# Tuning a nanobody against ribosomal protein bL21c

The target is large ribosomal subunit protein bL21c: MKYAIVEISGRQFWIETGKYYDLNRIPTELEKEIILNRVLLANNDGEILIGKPYLDSVKVKGKILEHLRGRKTIVYKMRPKKKTRKKQGHRQDLTRVLIEEIKIN

The starting nanobody (VHH) is: QVQLQESGGGLVQPGGSLRLSCAASGFTFDNAVMSWVRQAPGEGREWVSSIFTIGGNTYYADSVKGRFTIARDNVKNTLYLLMDSLKSDDTAVYYCARFDLDTYKLSWGQGTQVTVSS

Folding the sequences together gives this model.
Amino acid sequence: MKYAIVEISGRQFWIETGKYYDLNRIPTELEKEIILNRVLLANNDGEILIGKPYLDSVKVKGKILEHLRGRKTIVYKMRPKKKTRKKQGHRQDLTRVLIEEIKIN
Amino acid sequence: QVQLQESGGGLVQPGGSLRLSCAASGFTFDNAVMSWVRQAPGEGREWVSSIFTIGGNTYYADSVKGRFTIARDNVKNTLYLLMDSLKSDDTAVYYCARFDLDTYKLSWGQGTQVTVSS
Repeated sequence: MKYAIVEISGRQFWIETGKYYDLNRIPTELEKEIILNRVLLANNDGEILIGKPYLDSVKVKGKILEHLRGRKTIVYKMRPKKKTRKKQGHRQDLTRVLIEEIKIN
Repeated sequence: QVQLQESGGGLVQPGGSLRLSCAASGFTFDNAVMSWVRQAPGEGREWVSSIFTIGGNTYYADSVKGRFTIARDNVKNTLYLLMDSLKSDDTAVYYCARFDLDTYKLSWGQGTQVTVSS
């Protein structure tokens, strides 16, 4: 079984071939292929490879499936001097990426 | 220094169950992927299951999916592997591993032997 842990926009994702993931907006046309190259760790059928911090020998190929908007999230902030909550709305633009291949050289 | 200690291995009949434990210590903030990896005699290491310590997402190898359950006690920093419907092919030394997502260091335990035999 092949999987990888990739770093995207400061977050770490467990990825597998044939699955899709909703990532921060990637301004690329639908059906275009992309390379995720910040690979921290990869498993090649039981052999674990670890980056320092990234593995140059591992390339993750993905395909842009769609662009979508995330669910609106309300964030409360505590204000120490006023002891009140401040409500903030947030909606994240996302890109759905299908992982086509984890290539390990 | 991170320390991992497995326990709970032993001899069990086919179809039986075991629970493995891995006590983890030696880190201040627990942001990691914790894994079970096994090695049968004369074989390479085979990844079994993983869990993210933050968020709790779980992942399984196809060979164990539906039979094994990975779980974690966040308070005690203890990783578990609940193994049901054991087969002779599950005979191996089971290792606990921790990949720290802040330092990118991988740590291993000493292993615990699981033997499935009649």

Numbering runs sequentially along each chain, with no antibody scheme. Residues belong to the nanobody unless marked as the target's.

The site is mostly strand surface, rich in hydrophobic side chains. At the start, target W14 is surrounded by V33 of CDR1, framework W47, and S50, F52 and Y59 of CDR2. In CDR3, F99 covers target L40 and L41, L101 meets target Q12, Y104 reaches target E7, L40 and P53, and L106 rests on target I50.

All structures and outcomes here come from modelling and comparing complexes, with nothing measured. Each mutant is built on the current lead, meaning the best design so far.

## L101→F

Benchmarked against the starting design, this mutant ranks lower for predicted binding. L101 lies against target Q12, whereas the phenylalanine version cannot be placed reliably. The larger, stiffer ring may not fit the interface as it stands, and the swap is dropped.

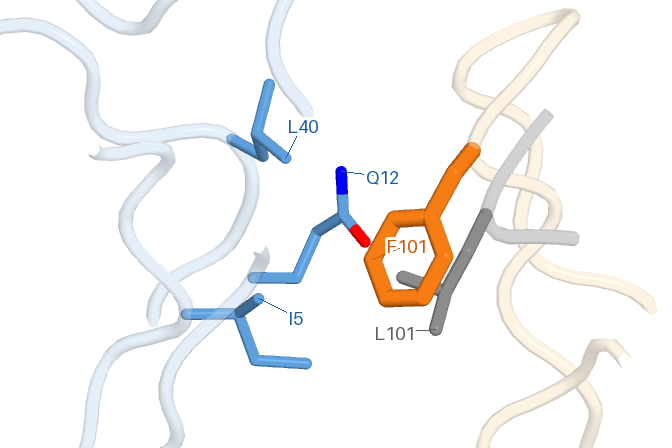
L101→F near target I5, Q12 and L40, with the old side chain gray, the new one orange and target residues blue. The close-ups each come from a single predicted structure, whose polar contacts are dashed; a bond that most other predictions lack is treated as absent in the text.

## Y59→A, L101→F and Y104→K

When these swaps are modelled, the complex is destabilized, and no clear binding arrangement emerges. They remove the Y59 ring from target W14, enlarge the residue facing target Q12, and replace a tyrosine that hydrogen-bonds to target E7 while covering target L40 and P53. Lysine could in principle pair with a glutamate, but it offers no flat face for packing. The lead stands.

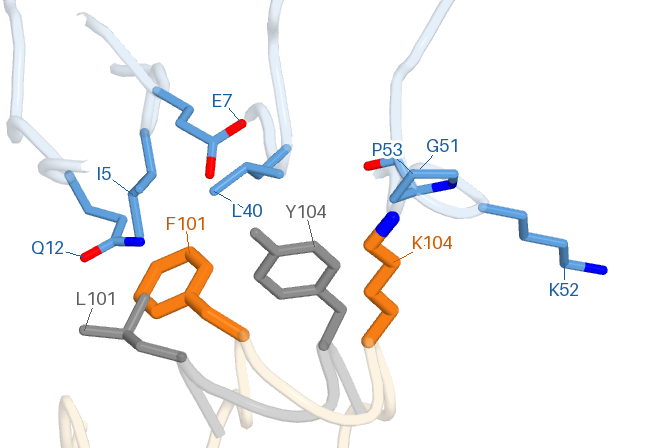
Y104→K and L101→F laid onto the earlier pose, near target I5, E7, Q12, L40 and P53.

## F52→Y

The F52→Y mutant is predicted to bind worse. F52 sits against target W14, and adding just a hydroxyl leaves the model unsure where the nanobody goes. There may be no room or hydrogen-bond partner for that group, so the starting design stays.

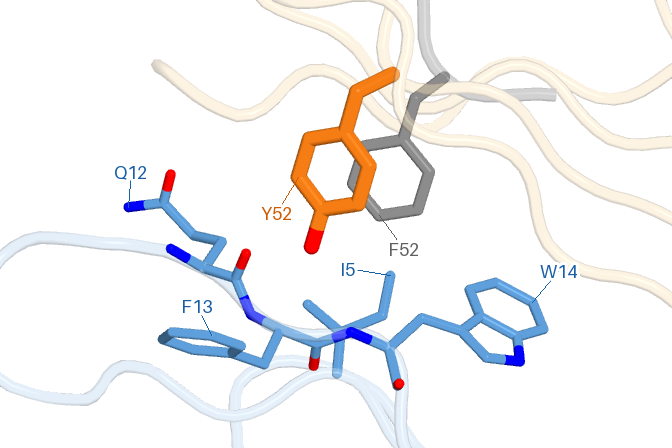
F52→Y beside target I5, Q12, F13 and W14.

## F52→N, Y59→A and L101→F

This mutant ranks far higher for predicted binding and becomes the current lead, carrying all three swaps forward. N52 keeps the contact with target W14, and A59 touches both target W14 and Y3. F101 extends beyond target Q12 to the hydrophobic target I5 and L40, good partners for a phenyl ring.

The nanobody also shifts. W47 leaves target M1 and Y3 and picks up target K2, N43 and G46, while V33 loses target I5. Trimming two CDR2 aromatics may allow a new seating with room for F101. No single swap earns the credit, but context matters, since L101→F alone is unfavorable.

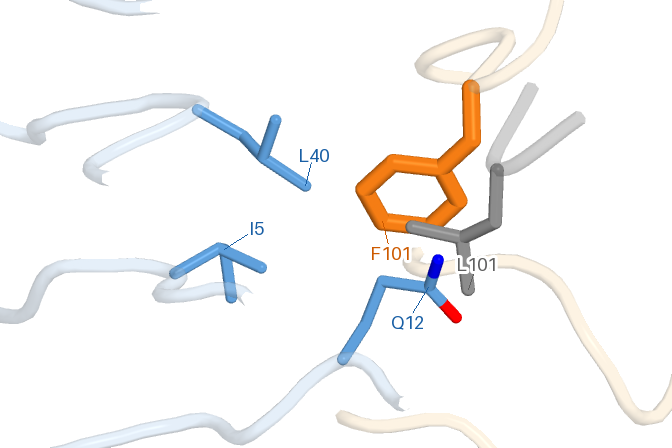
L101→F among target I5, Q12 and L40.

## Y104→K

With Y104→K, the modelled complex is strongly destabilized. In the new lead, Y104 rests on P53 in a target loop, and with lysine there is no dependable placement. Aromatic rings stack well on proline, which a flexible, charged chain probably cannot imitate. Y104 stays.

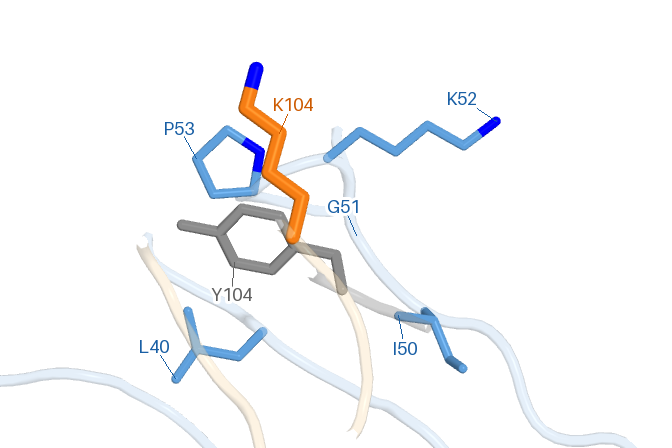
Y104→K near target L40, I50, K52 and P53.

## S50→D, Y104→D and L106→F

This mutant is expected to bind far worse, and its position on the target is unresolved. In the lead, S50 hydrogen-bonds to target Y3 and nestles against target Y3 and W14, Y104 covers target P53, and L106 meets target I50. Burying carboxylates on these largely nonpolar surfaces is a likely cost, though the bulkier F106 could contribute. None is kept.

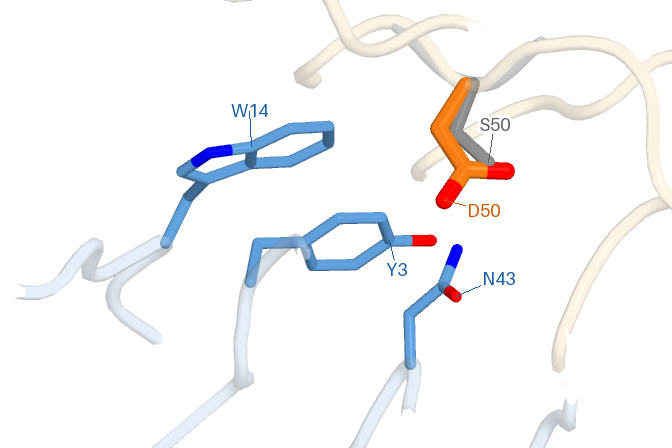
S50→D laid onto the earlier pose, beside target Y3, W14 and N43.

## I54→G

Against the current lead, I54→G ranks about equally for predicted binding. Neither residue at this CDR2 position makes a consistent target contact, which probably explains why losing the side chain matters so little. The lead keeps I54.

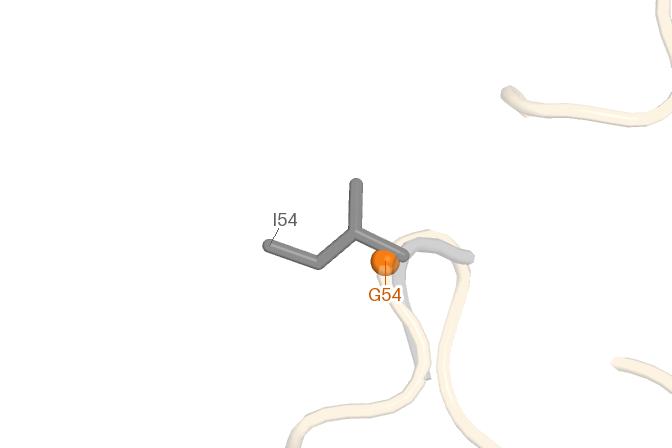
I54→G, with no target residue close enough to draw.

## S35→R

Modelling S35→R destabilizes the complex severely. The CDR1 serine only grazes target Y3, and the arginine mutant finds no convincing fit. A light contact need not mean spare room: a long, charged side chain may crowd the target or neighboring nanobody residues. S35 stays.

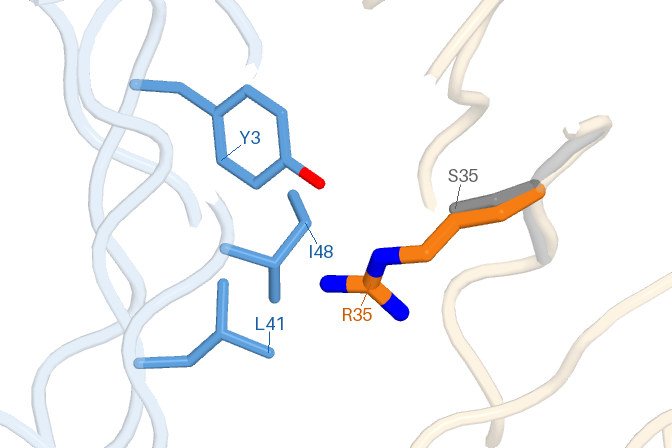
S35→R laid onto the earlier pose, near target Y3, L41 and I48.

## F101→W

The F101→W mutant is predicted to bind far worse. Tryptophan still touches target Q12 and L40, but trades target I5 for E7. The larger ring thus leaves a hydrophobic partner for a charged one, suggesting that it outgrows the spot phenylalanine fills. F101 remains.

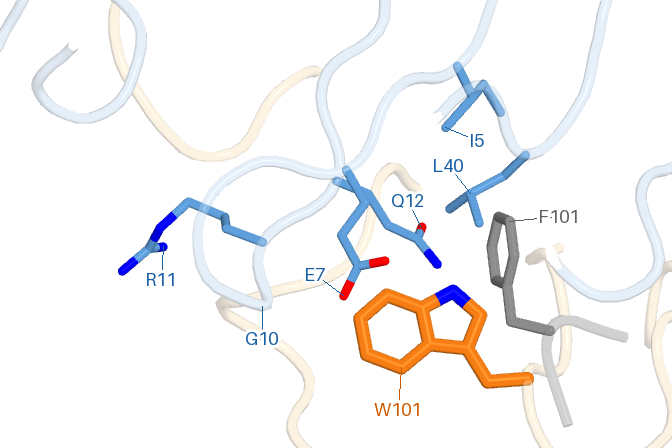
F101→W among target I5, E7, Q12 and L40.

## N52→D, Y104→F and L106→F

This combination ranks far below the lead for predicted binding and yields no trustworthy pose. Each swap looks modest, but together they put a charge beside target W14, strip the hydroxyl from the ring on target P53, and add bulk at target I50. Their effects cannot be separated, and all are dropped.

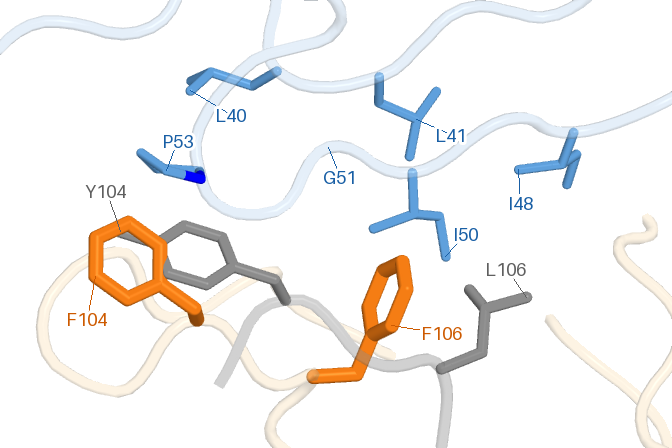
Y104→F and L106→F near target L40, L41, I48, I50 and P53.

## S35→V, N57→V and F99→L

When these swaps are modelled, the complex is less stable. V35 brushes target I48 instead of Y3, and V57 touches target W14 as N57 does. F99 spans target L41 and I50, but leucine reaches only the first. That reduced hydrophobic coverage is a plausible cause, even though V33 regains target I5. The lead is unchanged.

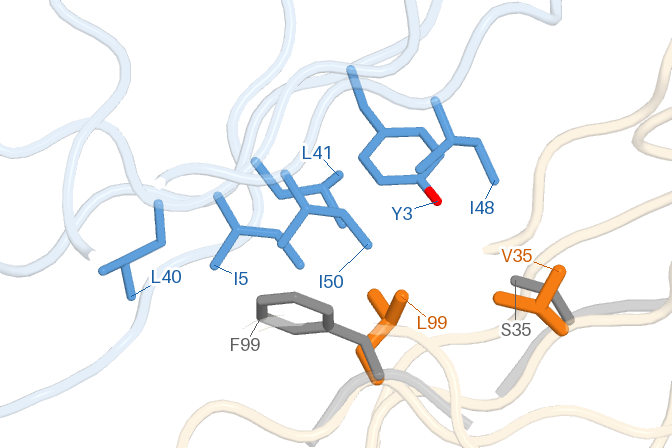
F99→L and S35→V near target Y3, I5, L41, I48 and I50.

## S50→T, N52→L and A59→L

Expected binding is far worse for this mutant, which the model cannot seat with any certainty. All three original residues touch target W14, and S50 and A59 also meet target Y3. The replacements are greasier but also bulkier, and probably overfill a close-fitting patch. They are discarded.

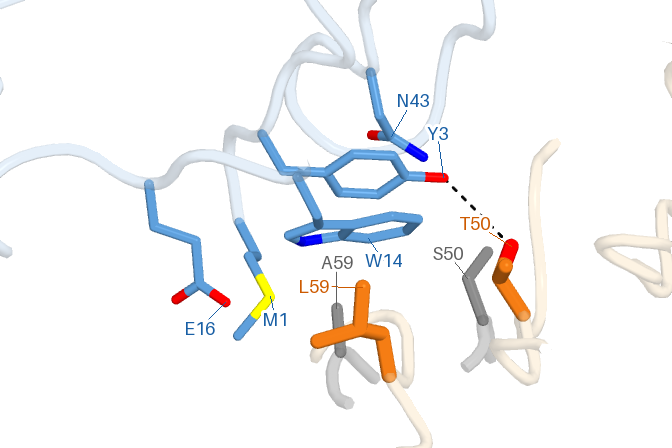
A59→L and S50→T around target Y3, W14, E16 and N43.

## T58→I, F99→N and Y104→H

Compared with the lead, this mutant ranks far lower for predicted binding, with no settled pose. T58 only skims target W14 and E16, while F99 and Y104 cover target L41, I50 and P53. Smaller, more polar residues on that nonpolar surface are the likelier problem, although T58→I cannot be cleared. The lead stands.

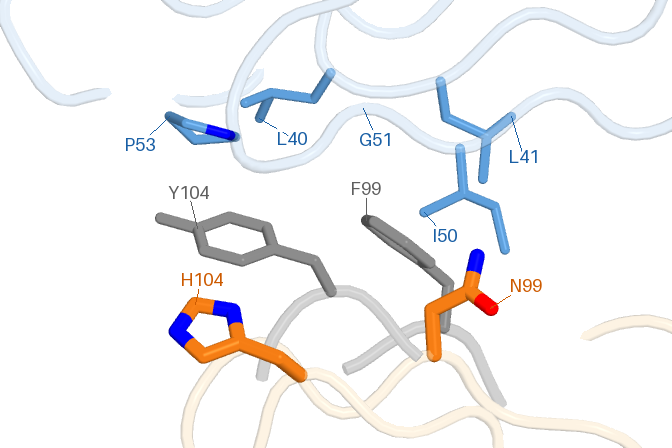
Y104→H and F99→N laid onto the earlier pose, near target L40, L41, I50 and P53.

## N52→F, F101→L and Y104→A

These swaps greatly destabilize the modelled complex and leave its geometry uncertain. Two restore the starting residues facing target W14 and Q12, and the third removes the ring from target P53. This presumably undoes the shifted fit while sacrificing further packing, so nothing carries forward.

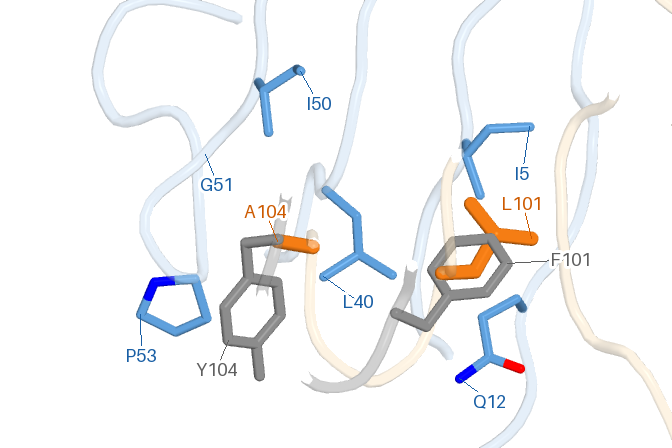
F101→L and Y104→A laid onto the earlier pose, near target I5, Q12, L40 and P53.

## N52→Y

The N52→Y mutant is predicted to bind far worse. Asparagine fits against target W14, while tyrosine gives no reliable docking. As a lone swap, it supports the idea that this lead has little room for a large ring at position 52. N52 stays.

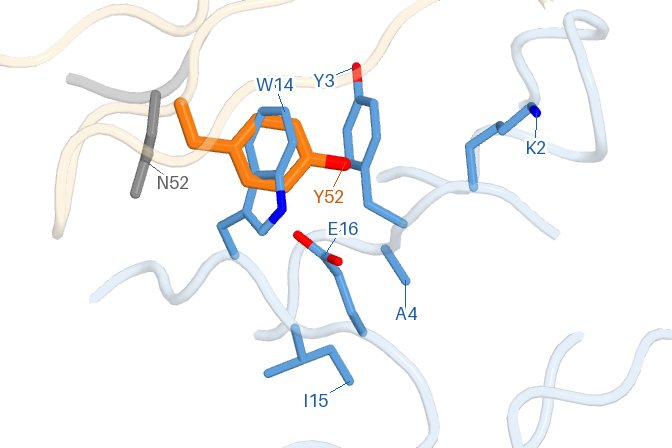
N52→Y laid onto the earlier pose, near target Y3, W14 and E16.

## F29→S

F29→S ranks higher for predicted binding and becomes the current lead. Neither residue at this CDR1 position holds a steady contact with the target, so the changes appear elsewhere. N31 gains a hydrogen bond to target Q12, V33 meets target Y3, and Y104 recovers its hydrogen bond to target E7, while F101 loses target L40.

A phenylalanine here usually tucks into the nanobody beneath CDR1. Removing it may let the loops settle differently, though the contacts do not establish that.

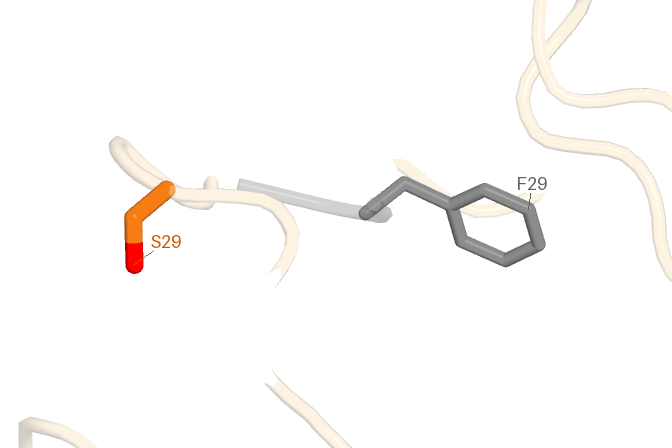
F29→S with the old binder laid onto the new pose and no target residue close enough to draw.

## A59→L

With A59→L, the modelled complex is sharply destabilized and lacks a well-defined pose. Alanine sits against target Y3 and W14, where leucine probably wedges the surfaces apart. This swap may therefore also have hurt the earlier mutant that combined it with S50→T and N52→L. A59 is retained.

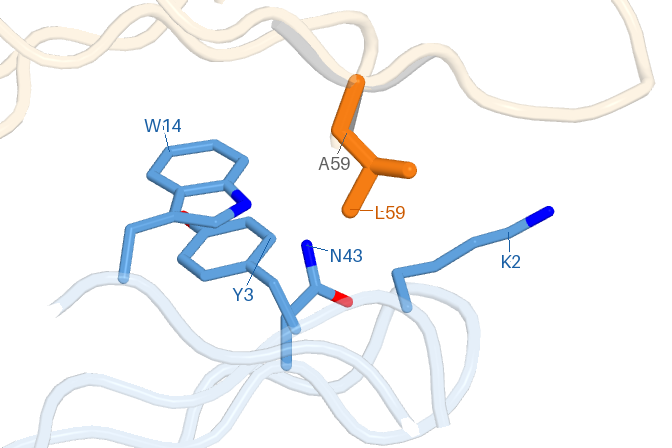
A59→L laid onto the earlier pose, beside target K2, Y3, W14 and N43.

## N52→S

The N52→S mutant is expected to bind about equally well. Serine touches target W14 just as asparagine does, suggesting that a compact, neutral side chain matters more than the amide itself. With no clear gain, the lead keeps N52.

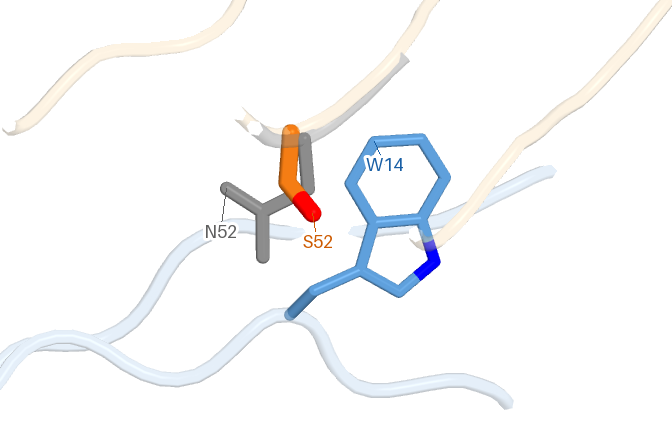
N52→S beside target W14.

## What this target wants from a binder

The best design carries F29→S, F52→N, Y59→A and L101→F: QVQLQESGGGLVQPGGSLRLSCAASGFTSDNAVMSWVRQAPGEGREWVSSINTIGGNTAYADSVKGRFTIARDNVKNTLYLLMDSLKSDDTAVYYCARFDFDTYKLSWGQGTQVTVSS

It ranks far above the start for predicted binding, and its interface is modelled with confidence.

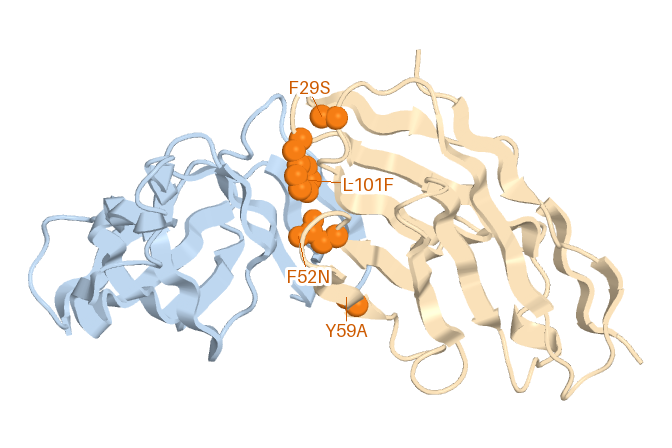
The final complex, with the target pale blue, the binder pale orange and side chains that differ from the start as orange spheres.

Around target Y3 and W14, the predictions favor compact, neutral CDR2 residues: S50 with its hydrogen bond, asparagine or serine at 52, and alanine at 59. V33 and N57 complete that patch. Nearby, framework W47 lies against target K2, N43, G46 and I48, and D62 forms a salt bridge with target K2.

In CDR3, they favor hydrophobic side chains matched in size to the surface. F99 covers target L41 and I50, Y104 covers target L40 and P53 while hydrogen-bonding to target E7, and L106 meets target I50. F101 suits target I5 and Q12, but is favored only alongside the trimmed CDR2. In CDR1, serine is preferred to phenylalanine at 29, apparently indirectly, with N31 bonding to target Q12.

The predictions argue against tyrosine at 52, leucine at 59, arginine at 35, tryptophan at 101 and lysine at 104. Mutants that remove F99 or put acids beside target W14 also fare poorly, though those swaps are only seen in combination.